# Tuning a minibinder against KaiB

The target is the circadian clock protein KaiB from an unclassified Synechococcus.

Target sequence: MTETVQRHWQLTLYVKRGSLRSSQAITTIRRICTTDLAGRVELRVVDIELHPEALEQDHILAIPTLVKRLPKPLRRIVGDLTKEDVVRAALDITPIENLLSEEDDFLNQAIE

Starting minibinder: MLIIDEEEIKKLSKKAQKRFEKMQEEQLKEQIELIKKGEYNDEIYERLYKLFSDFLEKELKKVEQ

All structures and binding changes described here are computed predictions, not experimental observations.

## Round 1: I4Y

What happens when I4, in the binder's short strand, becomes tyrosine?

Result: Predicted binding is reduced. Like isoleucine, tyrosine touches target L61 and R76 and forms a backbone hydrogen bond with R76, while binder I3 gains contact with target I77. These contacts do not explain the loss, though the ring may fit less well than a compact, branched side chain.

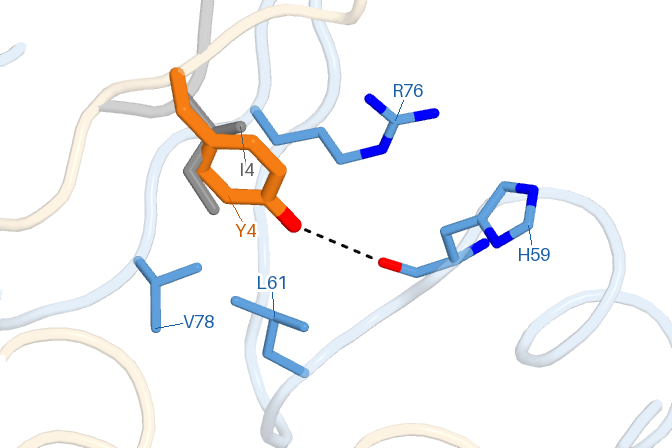
I4Y beside target L61 and R76, with the old side chain gray, the new one orange and target residues blue. Only one of the repeated predictions is pictured each time, with dashes for its possible hydrogen bonds; some don't hold up in repeat predictions, and the text doesn't count them.

## Round 2: Y49F

Does it matter if Y49, in the binder's third helix, loses its hydroxyl?

Result: Predicted binding is essentially unchanged, and tyrosine stays. Either ring rests against target V78 and G79, suggesting that the hydroxyl contributes little.

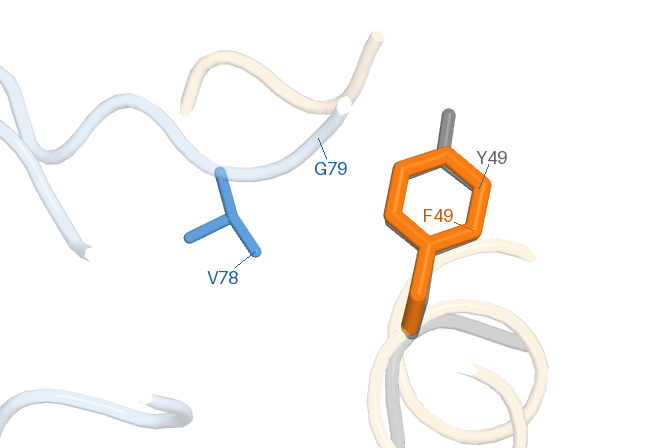
Y49F with target V78 and G79.

## Round 3: F20V

How does valine compare with phenylalanine at position 20, in the binder's second helix?

Result: Predicted binding is sharply reduced. F20 lies against target L61, but the valine variant cannot be placed reliably on the target, so its contacts are unknown. The large ring may help support the binder's own fold.

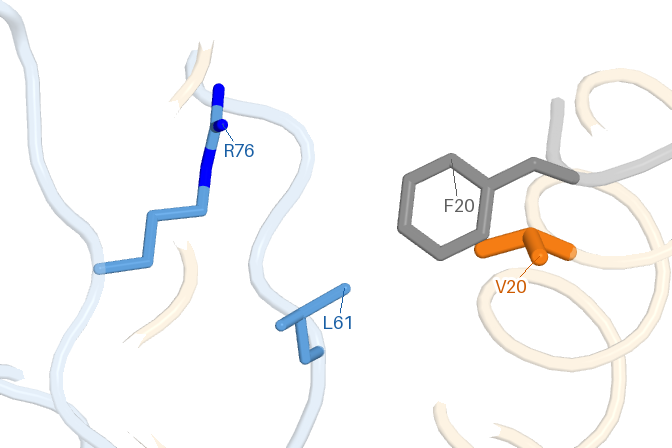
F20V with target L61 and R76.

## Round 4: F52D

What does aspartate do in place of F52, in the binder's third helix?

Result: The mutation reduces predicted binding. Position 52 still touches target L61, and binder Q31 gains a hydrogen bond to the backbone of target I60. However, binder F20, Y40 and L48 lose their packing against target L61, I63 and A62, respectively. A negative charge is probably costly beside this hydrophobic patch.

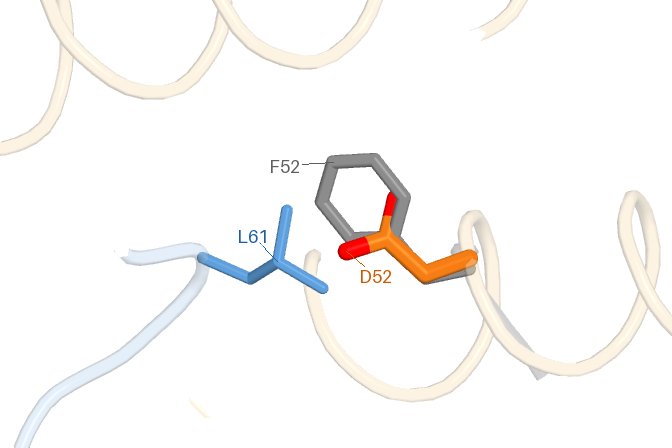
F52D with target L61.

## Round 5: E7D

What if E7, in the binder's first helix, is shortened to aspartate?

Result: There is no appreciable change in predicted binding, so E7 remains. Glutamate leans on target P73, whereas aspartate only grazes it. That contact appears to matter little.

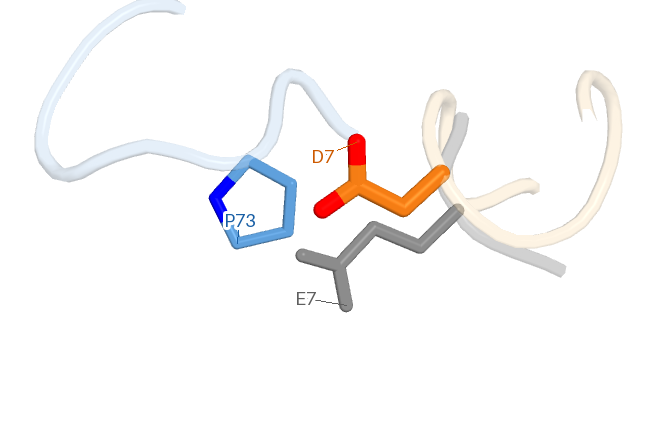
E7D with target P73.

## Round 6: L28V

What follows from trimming L28, in the binder's second helix, to valine?

Result: Predicted binding is greatly improved, and this variant becomes the current lead. Valine keeps leucine's contacts with target L55 and E56 and adds H59. Binder Q24 trades its hydrogen bond to the target H59 backbone for one to R76, binder Q31 bonds to the target I60 backbone, and binder I32 reaches target P52. Although binder F20 and Y45 lose packing against target L61 and G79, respectively, the smaller side chain seems to let the helix settle more snugly.

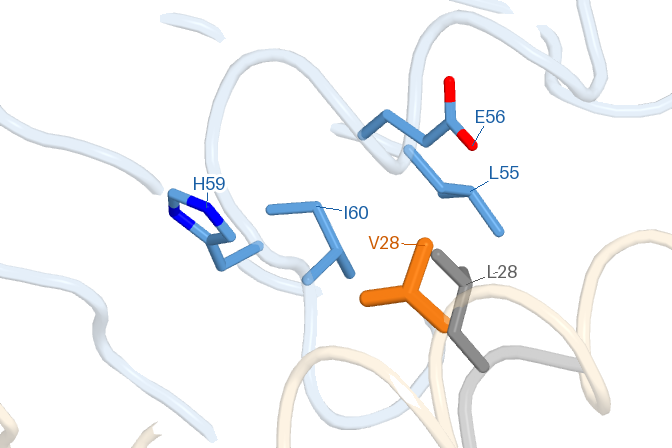
L28V with target L55, E56, H59 and I60.

## Round 7: I4Q

With V28 in place, how does glutamine fare at binder position 4?

Result: A large reduction in predicted binding follows. Glutamine keeps isoleucine's contacts and adds a hydrogen bond to target R76. Meanwhile, binder Q24 switches from R76 back to the target H59 backbone, and binder V28 and I32 lose contact with target H59 and E56, respectively. Glutamine may compete with Q24 for the arginine while offering less hydrophobic surface.

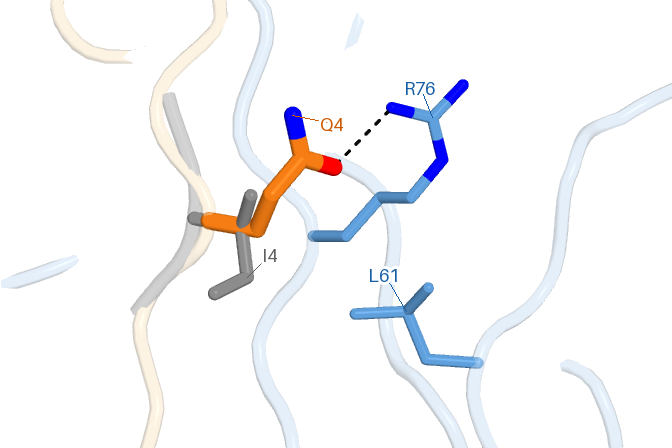
I4Q with target L61 and R76.

## Round 8: L48R

What happens when arginine replaces L48 in the binder's third helix?

Result: Predicted binding is reduced relative to the current lead. Leucine sits against target A62, while arginine merely brushes target L61. Binder I4 loses its packing on L61, binder Q31 its hydrogen bond to the L61 backbone, and binder Y40 its contact with target K16. A long, charged side chain probably disturbs the fit around this nonpolar loop.

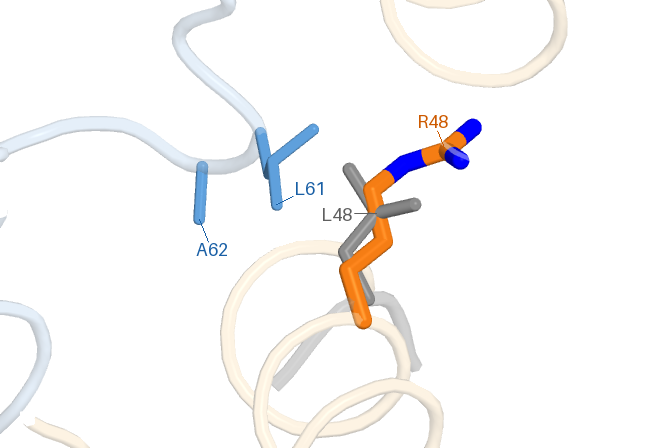
L48R with target L61 and A62.

## Round 9: K36G

What is the effect of glycine at binder K36, near the end of the second helix?

Result: Predicted binding is strongly reduced. Lysine packs against target P52 and forms a salt bridge with target E53, whereas glycine makes no lasting contact. Losing the charge pair is a likely cause, and glycine's flexibility may also loosen the helix.

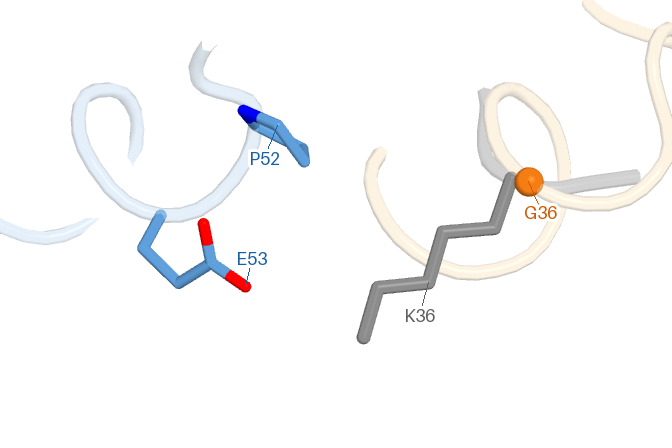
K36G with target P52 and E53.

## Round 10: M1P

How does the binder respond to proline as its first residue?

Result: Predicted binding is improved, and P1 joins V28 in the current lead. Proline retains methionine's contacts with target I77 and V86 and adds K83. Binder I3 now touches target I77, and binder E6 gains a backbone hydrogen bond with target L74. Binder Y45 exchanges its hydrogen bond to target G79 for packing and loses target P64. The rigid ring may steady the start of the binder's strand.

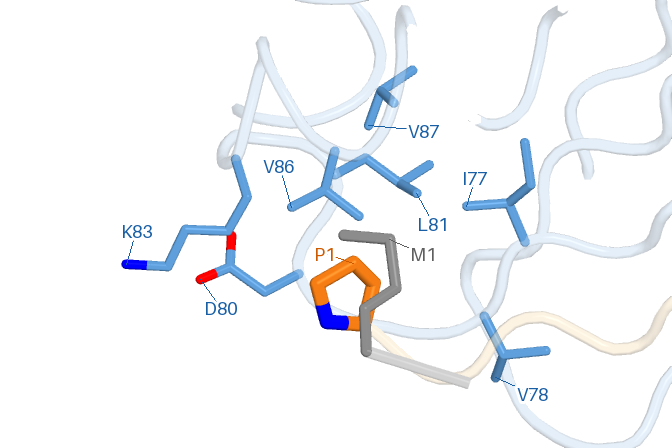
M1P with target I77, K83 and V86.

## Round 11: I4Q

What does glutamine at binder position 4 do now that P1 is present?

Result: Again, predicted binding is greatly reduced. Glutamine preserves isoleucine's contacts and adds a hydrogen bond to target R76, while binder Q24 loses its own bond to that arginine. The repeat supports the idea that the two glutamines compete.

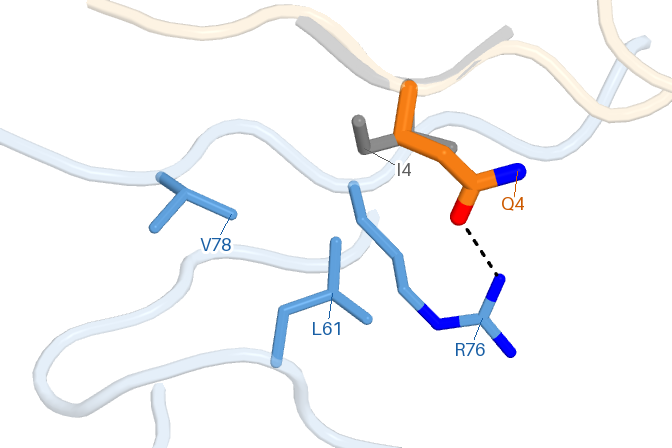
I4Q with target L61, R76 and V78.

## Round 12: F52M

How does methionine, flexible and nonpolar, compare with binder F52?

Result: This mutation leaves predicted binding reduced. Both side chains touch target L61, and no other contacts change, so the cause is unclear. Hydrophobicity alone is apparently not enough here.

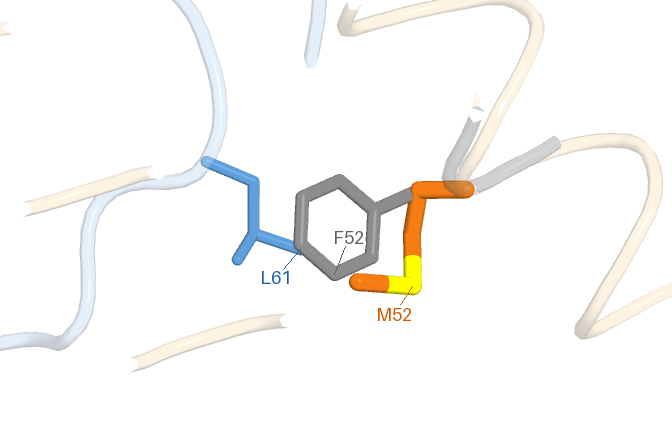
F52M with target L61.

## Round 13: I4Y

How does tyrosine at binder position 4 fare alongside P1 and V28?

Result: This time predicted binding is sharply reduced. Tyrosine keeps isoleucine's contacts with target L61 and R76, and binder Q27 gains a hydrogen bond to the L61 backbone. But binder E6 loses both its packing and its backbone bond with target L74, and binder Q24 loses its bond to R76. The bulky ring probably displaces its neighbors.

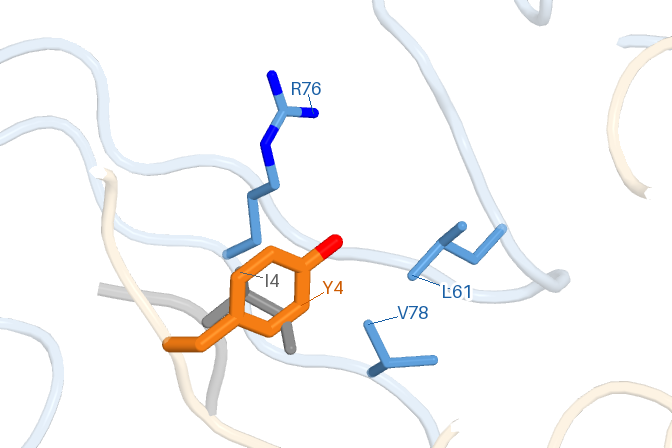
I4Y with target L61, R76 and V78.

## Round 14: Q31F

What if Q31, in the binder's second helix, becomes phenylalanine?

Result: The change reduces predicted binding. Glutamine touches target L55 and hydrogen-bonds to the backbone of target I60 and L61. Phenylalanine spreads over target L55 and I60 through I63, but its ring cannot make those bonds. Binder I4 and Y49 also lose contact with target L61 and G79, respectively. Broader packing seems a poor trade for leaving backbone groups without a partner.

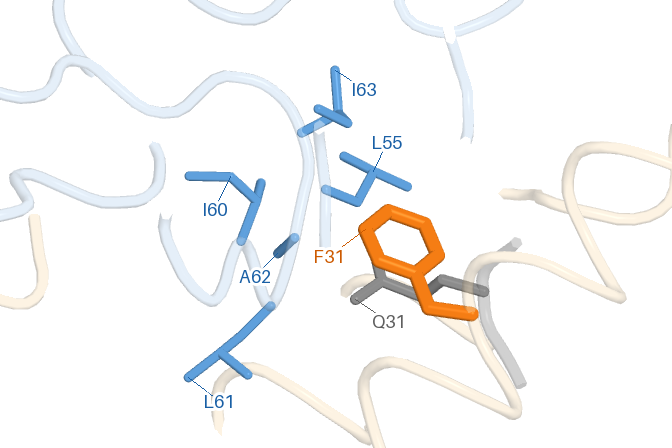
Q31F with target L55, I60, L61, A62 and I63.

## Round 15: D42M

What comes of replacing D42, in the binder's third helix, with methionine?

Result: Predicted binding is much reduced. Aspartate forms a salt bridge with target R21, which methionine can only rest against. New contacts from binder Q27 and L48 to target L61 do not compensate, suggesting that the charge pair matters.

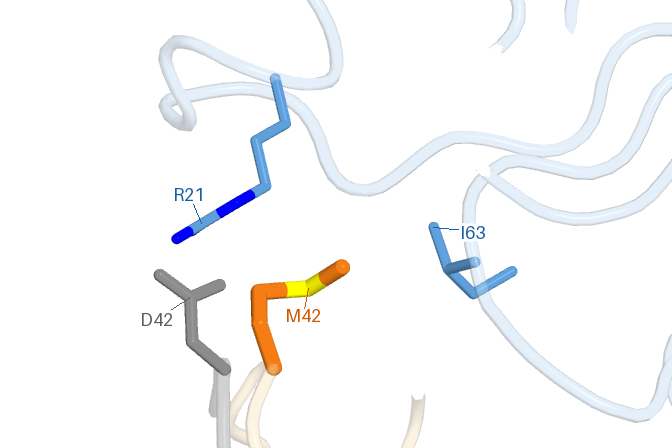
D42M with target R21 and I63.

## Round 16: F52A

How does alanine perform in place of binder F52?

Result: Predicted binding is improved, making this variant the current lead. Alanine still touches target L61. Binder F20 regains contact with L61, binder Q27 hydrogen-bonds to its backbone, and binder Q24 packs against target H59. Given the aspartate and methionine results, a side chain that is both small and nonpolar may best let its neighbors close around L61.

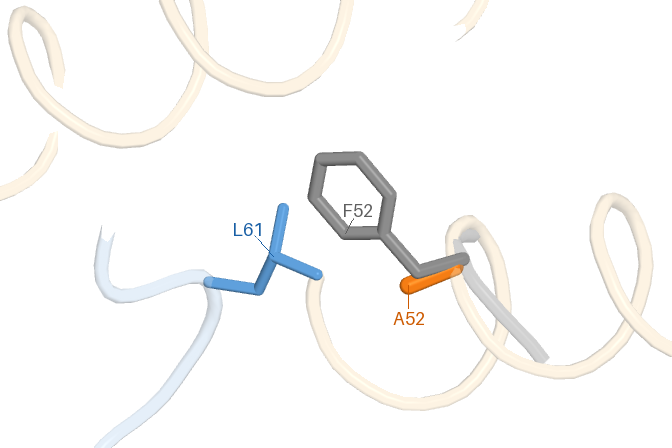
F52A with target L61.

## What KaiB wants from a binder

The best design carries M1P, L28V and F52A. Its predicted binding is greatly improved over the start, and its interface is modelled with confidence.

Final sequence: PLIIDEEEIKKLSKKAQKRFEKMQEEQVKEQIELIKKGEYNDEIYERLYKLASDFLEKELKKVEQ

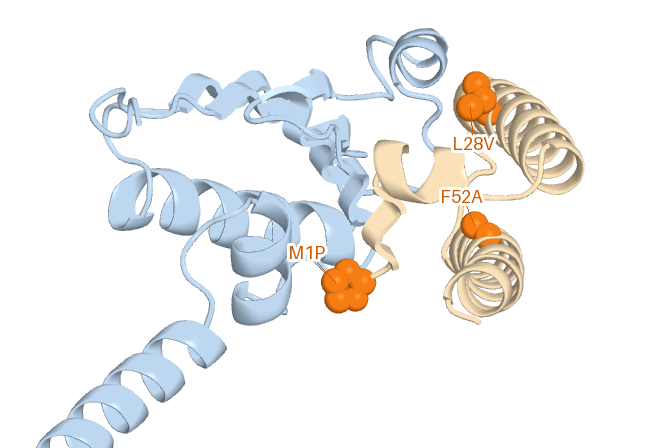
The final complex, with the target pale blue, the binder pale orange and side chains that differ from the start as orange spheres.

The predictions favor a binder strand paired with target R76 and V78 through backbone hydrogen bonds from binder I4 and L2. Proline is preferred to methionine at binder position 1, beside target K83 and V86, and isoleucine to tyrosine or glutamine at position 4.

Around target L55 through I63, they favor nonpolar side chains of the appropriate size: on the binder, a large ring at 20, valine at 28, leucine at 48 and alanine at 52. Binder Q31 supplies hydrogen bonds to the target backbone, and binder Q24 one to target R76. Two salt bridges flank this region, joining binder K36 to target E53 and binder D42 to target R21. Binder positions 7 and 49 tolerate the conservative changes tried.

The predictions argue against adding charge at binder positions 48 or 52, removing either flanking salt bridge, or trading Q31's hydrogen bonds for a larger hydrophobic surface.